The target was a bacterial four helix bundle protein.

Target sequence: MSYEHKDLAQGRWGKLSFLEQMANIGNEVGRALNWRAKQNPVYSQQALERSFELIDLTLDSVKGFARLRELARLREVIADYFLGTNQFGSTERSLRKYFLSFTYAARRNH

Starting binder sequence: VSEEEIERIRAIAEFIAEEFPELDEDGIFEGLLRMERATDDDTTEEEQEELLAAIFDALDEAARARQ

All structures and changes in binding reported here were predicted by computation, not measured.

## Variant 1

I12W/D40W replaced binder I12, which lay against target Y98 and F102, and D40, which grazed target R93. Predicted binding was far worse than for the starting design. No reliable pose emerged; tryptophan may have been too bulky beside the target's aromatic rings.

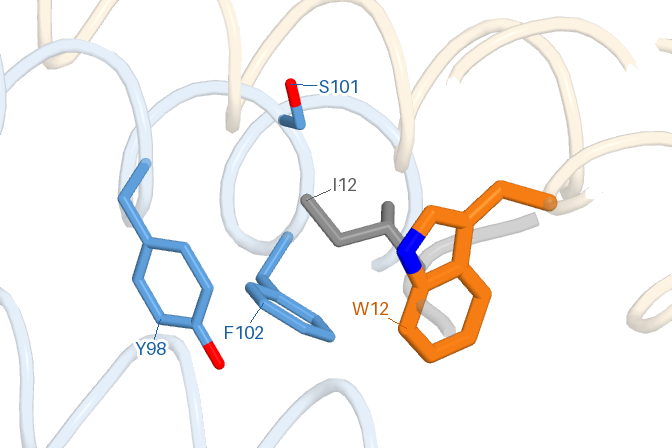
I12W overlaid on the earlier pose near Y98, S101 and F102, with the old side chain gray, the new one orange and target residues blue. Only one of the repeated predictions is pictured each time, with dashes for its possible hydrogen bonds; only those that persist from model to model count as bonds in the text.

## Variant 2

Before R8L/I16Y/F56N, binder R8 sat near the like-charged target R73, I16 touched target L19 and A105, and F56 touched target Y104 and R108. The swaps gave a much weaker predicted binder. It could not be placed confidently, perhaps because two nonpolar contacts were disturbed together.

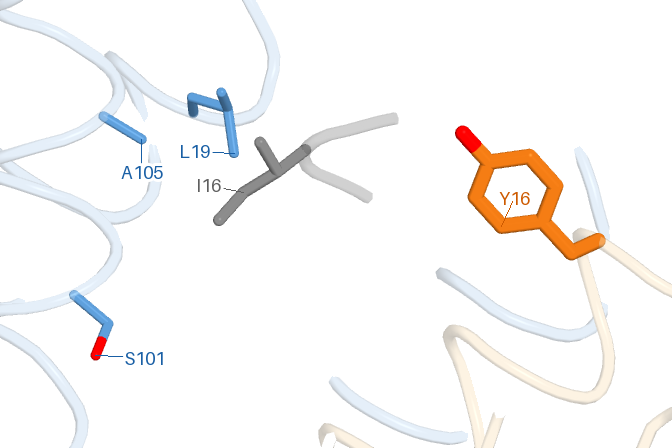
I16Y overlaid on the earlier pose near target L19, S101 and A105.

## Variant 3

M35F/E36N/Q48V changed binder M35, which skimmed target S101; E36, salt-bridged to target K97; and Q48, which touched target L100 and hydrogen-bonded to K97's backbone. Predicted recognition improved, and this became the working design.

F35 lay against K97, N36 hydrogen-bonded to it through the backbone, and V48 kept only marginal contacts. A ring along the lysine's hydrocarbon stem may have offset the lost salt bridge, though no swap was tested alone.

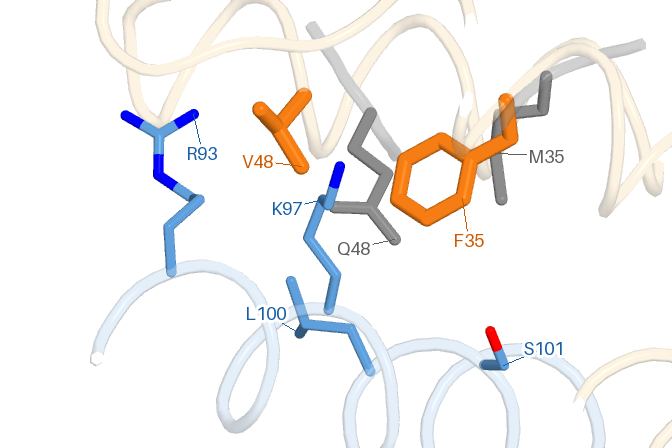
Q48V and M35F with target R93, K97, L100 and S101.

## Variant 4

E18K/A53Y altered binder E18, salt-bridged to target R67, and A53, which rested on target Y104. The complex was predicted to form far less readily. K18 put a positive charge beside R67, Y53 merely brushed target R108, and binder F56 lost Y104. Repulsion and crowding probably both contributed.

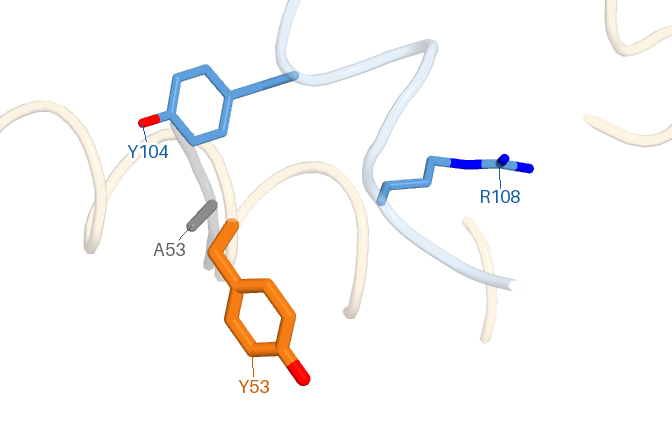
A53Y with target Y104 and R108.

## Variant 5

I12V/F15E changed two residues in binder helix 1: I12 touched target Y98, S101 and F102, while F15 lay among target F18, A66, R67, E70 and F102. The pair left the binder far less potent in the prediction, with no dependable pose. Glutamate probably suited neither the aromatic rings nor the nearby E70.

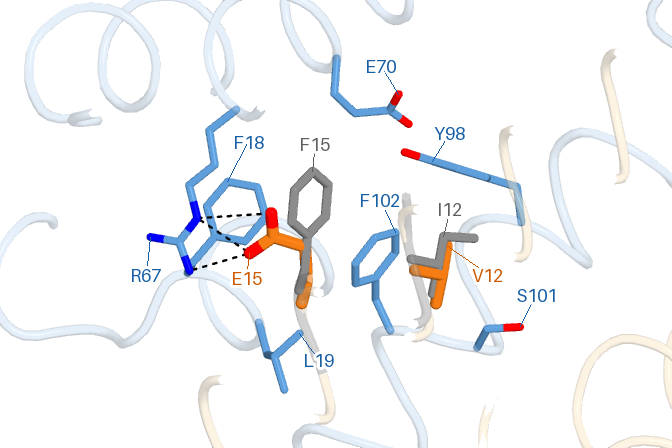
F15E and I12V with target F18, R67, E70, Y98 and F102.

## Variant 6

F15E/F20Y/T39I combined the same glutamate with swaps at binder F20, against target L19 and R108, and T39, hydrogen-bonded to target K97. Expected binding was much weaker than the working design's. Again no pose was trustworthy, making the shared F15E a suspect, although isoleucine also lacked threonine's hydroxyl.

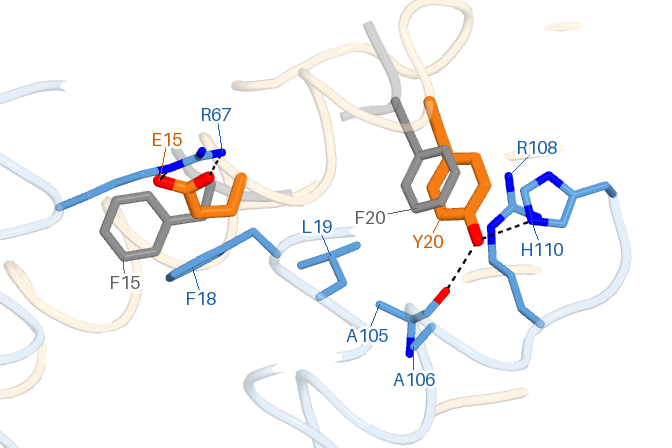
F15E and F20Y with target F18, L19, R67, A105 and R108.

## Variant 7

R8L/E19Y/L32I replaced binder R8, now against target Y98; E19, which hydrogen-bonded to target S17 and touched target L19; and L32, against target S101. The computed result was far worse than the working design's.

L8 kept Y98, I32 hardly reached S101, and Y19 met target F18, L19 and N109. Binder I16 and F20 both lost L19, suggesting that the new ring disrupted their packing.

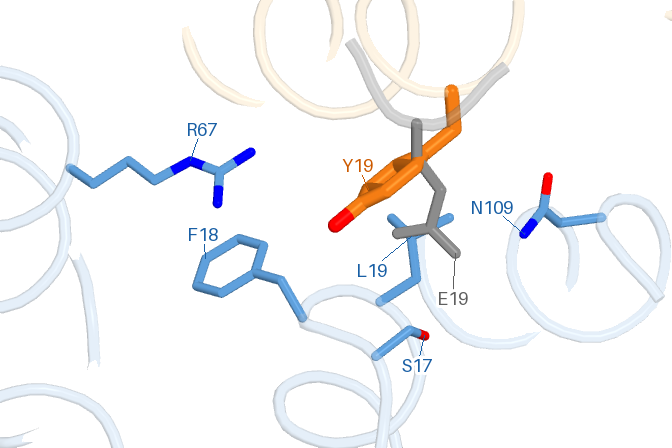
E19Y with target S17, F18, L19, R67 and N109.

## Variant 8

E4Q/F15Y/F35W changed binder E4, at the fringe of target R73 and F88; F15, in the pocket by target F18 and F102; and F35, on target K97. The swaps produced a far weaker predicted binder.

The pose shifted. W35 touched K97 and S101, but Q4 and Y15 had no stable contacts, and binder I12 lost target Y98 and F102. The pocket may have had no room for a hydroxyl.

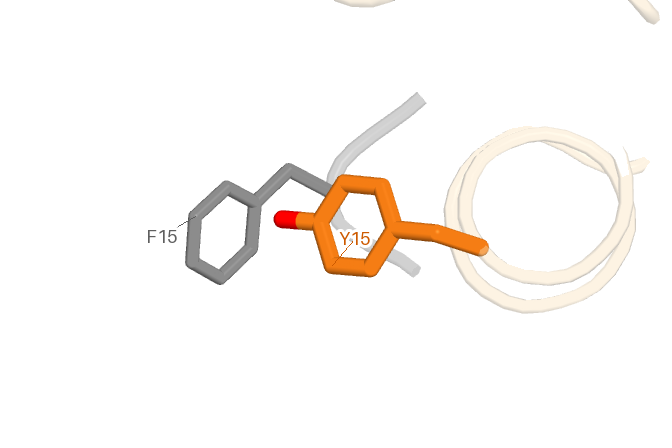
F15Y with the old binder overlaid on the new pose and no target residue close enough to draw.

## Variant 9

D40E lengthened a binder loop residue that made a backbone hydrogen bond with target R93. Modelled recognition was better, and the swap joined the working design. E40 kept that bond and binder T39 gained another to R93, so the loop probably sat more favorably around the arginine.

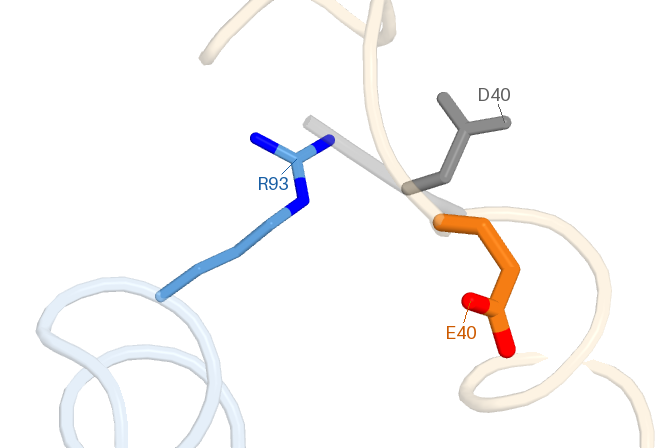
D40E with target R93.

## Variant 10

F15M/E22D/L23Q altered the binder's pocket residue F15 along with E22 and L23, which respectively salt-bridged and packed against target R108. The complex was predicted to form much less readily.

M15 kept most pocket contacts but not target A66, D22 had no lasting partner, and Q23 only grazed R108. The loop's loosened hold on that arginine may have contributed.

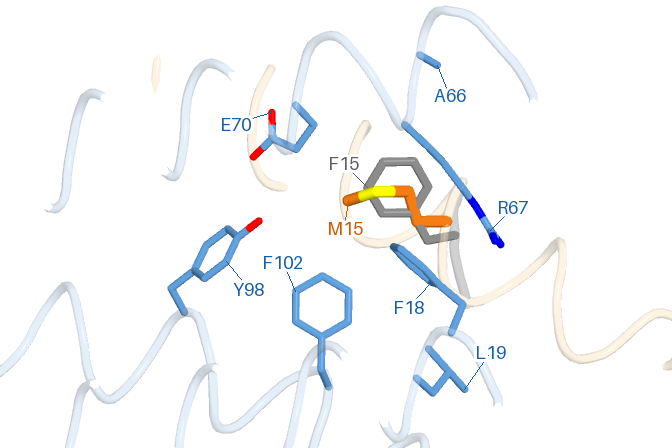
F15M with target F18, A66, R67, E70 and F102.

## Variant 11

Before I12A/E19N/N36F, binder I12 touched target Y98, S101 and F102, E19 hydrogen-bonded to target S17 and the backbone of F18 and L19, and N36 bonded to target K97. The swaps rendered the binder less potent in the model.

A12 kept only F102 and N19 lost the hydrogen bonds, which apparently outweighed F36's new packing on K97 and Y98. Since even alanine at 12 allowed a pose, valine seemed the less likely culprit in variant 5.

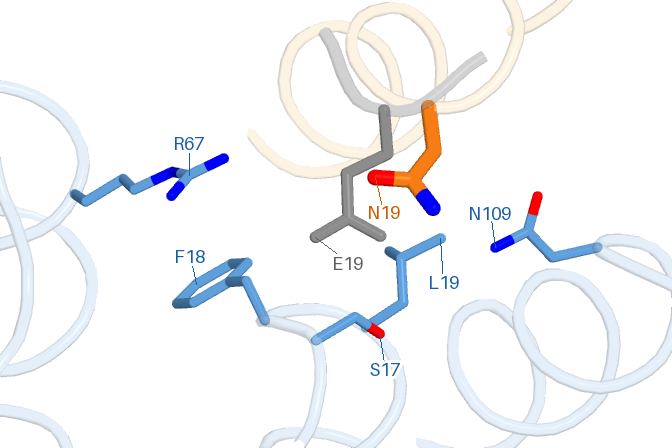
E19N with target S17, F18, L19 and R67.

## Variant 12

T43Y replaced a binder loop threonine hydrogen-bonded to target R93 through both backbone and side chain. Binding was expected to be far weaker than the working design's. Y43 simply leaned on R93, and binder T39 lost its bond to it too. This lone swap suggested that packing could not replace the loop's hydrogen bonds.

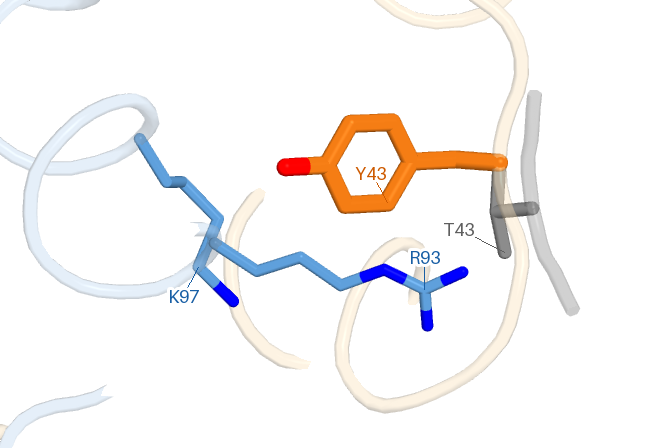
T43Y with target R93 and K97.

## Variant 13

R8D/F56A removed binder R8, against target Y98, and F56, against target Y104, A105 and R108. The prediction came out far worse, without a credible pose. Both swaps shortened side chains used for packing, and both variants that removed the F56 ring lost their pose, hinting that it was an anchor.

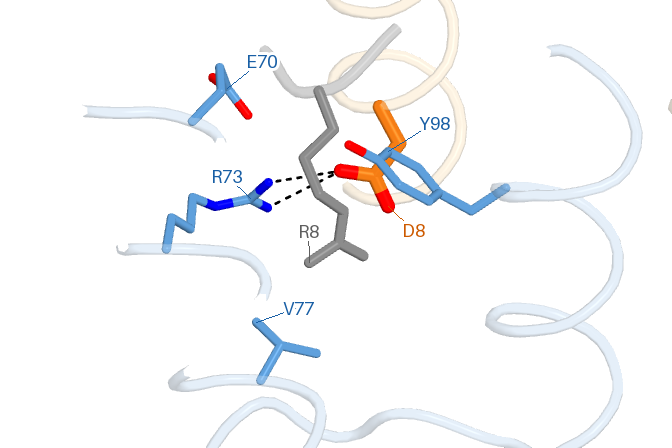
R8D with target E70, R73, V77 and Y98.

## Variant 14

E19D/D41Y/E49I changed binder E19, bonded to target S17, F18 and L19; D41, at the edge of target R93; and E49, hydrogen-bonded to target Y104. The result was a much weaker predicted binder.

D19 held no consistent contact, while Y41 and I49 scarcely touched R93 and Y104. Aspartate kept the charge but probably lacked the reach, and isoleucine could not replace the hydrogen bond.

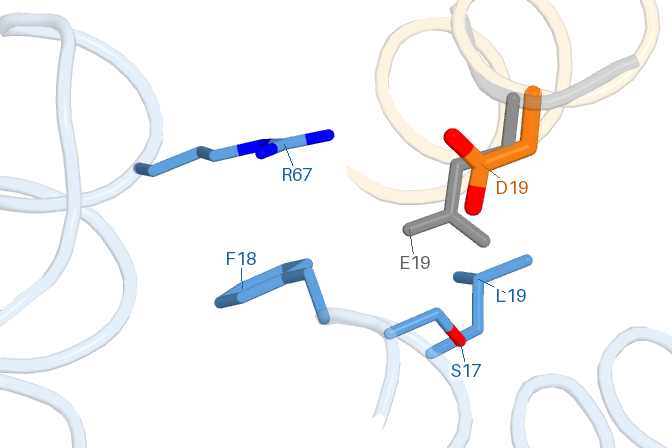
E19D with target S17, F18, L19 and R67.

## Variant 15

F15L/I28L swapped binder F15, among target F18, A66, R67, E70 and F102, and I28, which had no stable target contact. Predicted recognition was better, and both entered the working design.

L15 kept all those partners, L28 stayed off the interface, and binder E19 gained a salt bridge to R67. Compact, branched leucine may have fitted the pocket better, though I28L could have helped indirectly.

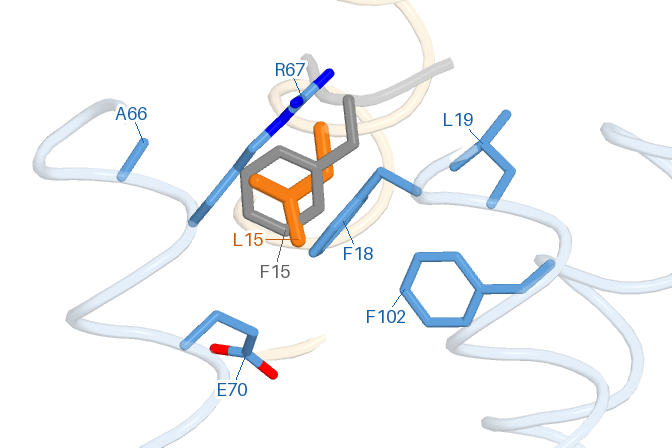
F15L with target F18, A66, R67, E70 and F102.

## Variant 16

I12W/F35Q/E49H replaced binder I12, on target Y98, S101 and F102; F35, on target K97; and E49, bonded to target Y104. The modelled complex formed far less readily. As in variant 1, no convincing pose appeared, consistent with tryptophan overfilling position 12, though two other contacts also changed.

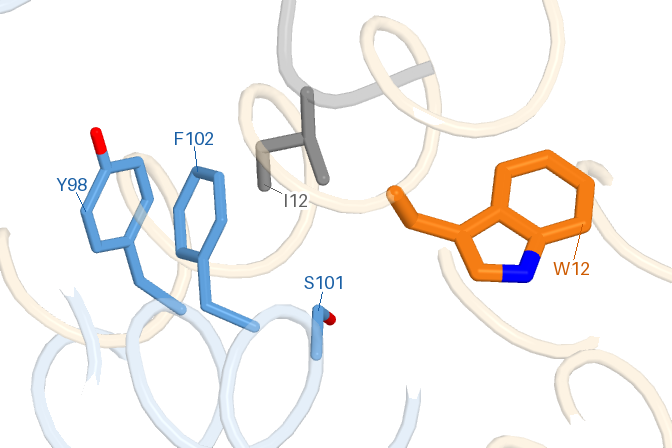
I12W overlaid on the earlier pose near target Y98, S101 and F102.

## Variant 17

L15W/T39Y/L52D changed the binder's pocket leucine; T39, hydrogen-bonded to target R93 and K97; and L52, against target L100 and Y104. Predicted potency fell sharply.

W15 kept the pocket contacts, but binder I12 lost target Y98 and S101, perhaps pushed away by the larger ring. Y39 traded some hydrogen bonds for packing, and D52 bonded to Y104 but gave up the nonpolar contact with L100.

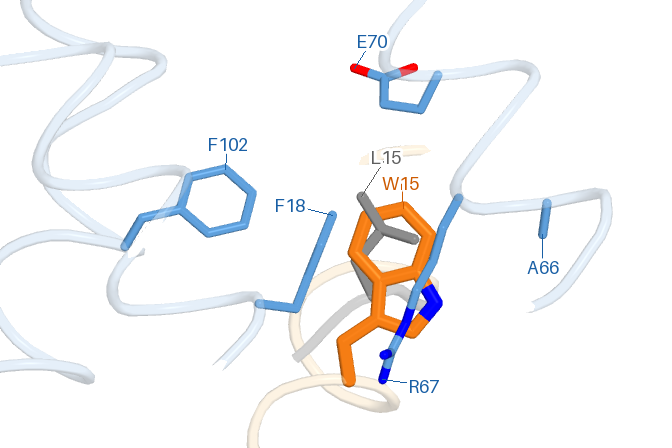
L15W with target F18, A66, R67, E70 and F102.

## Variant 18

F20Y/E22D/I55L altered binder F20, against target L19, A105 and R108; E22, salt-bridged to R108; and I55, which had no regular target contact. Expected binding was stronger than the working design's, and all three were kept.

Y20 retained its packing and added a hydrogen bond to A105's backbone, a plausible source of the gain. D22 kept the salt bridge and L55 stayed off the interface. F20Y and E22D had each appeared in much poorer variants, so their companion swaps evidently mattered.

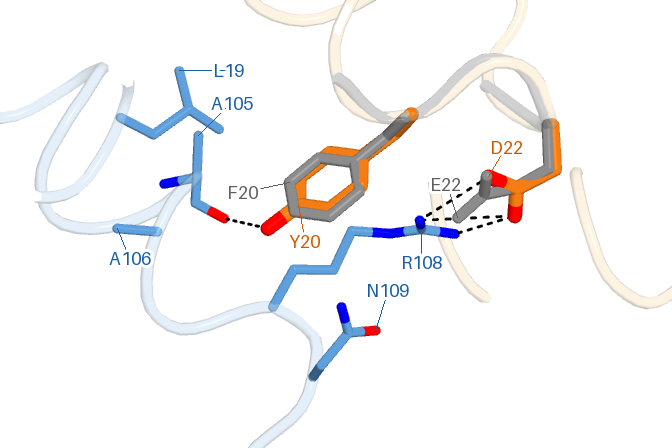
F20Y and E22D with target L19, A105 and R108.

## The final design

Variant 18 was the best overall, carrying F15L/F20Y/E22D/I28L/M35F/E36N/D40E/Q48V/I55L. Its interface was confidently modelled, and its predicted binding was far better than the starting design's.

Final sequence: VSEEEIERIRAIAELIAEEYPDLDEDGLFEGLLRFNRATEDDTTEEEVEELLAALFDALDEAARARQ

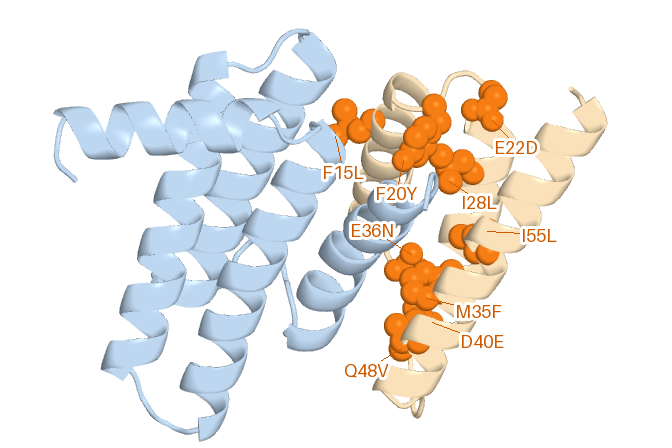
The final complex, with the target pale blue, the binder pale orange and side chains that differ from the start as orange spheres.

## What the target wanted

The predictions favored medium-sized nonpolar side chains on binder helix 1: I12 against target Y98 and F102, L15 between target F18 and F102, and I16 against target F102 and A105. On helix 3, they favored keeping L52, a small residue at 53 and the F56 ring around target Y104, with E49 hydrogen-bonding to it.

Around these patches, the favored binder offered acids to the target's arginines: E18 and E19 to R67, and D22 and D60 to R108. Binder Y20 combined packing with a hydrogen bond to target A105. Target R93 and K97 were best met by hydrogen bonds from binder N36, T39, E40 and T43, with F35 lying along K97.

The predictions disfavored tryptophan at binder position 12, glutamate or larger rings at 15, a positive charge at 18, replacing E19, losing the ring at 56, and tyrosine at 43. Only the last was tested alone; the rest were inferred from combined swaps.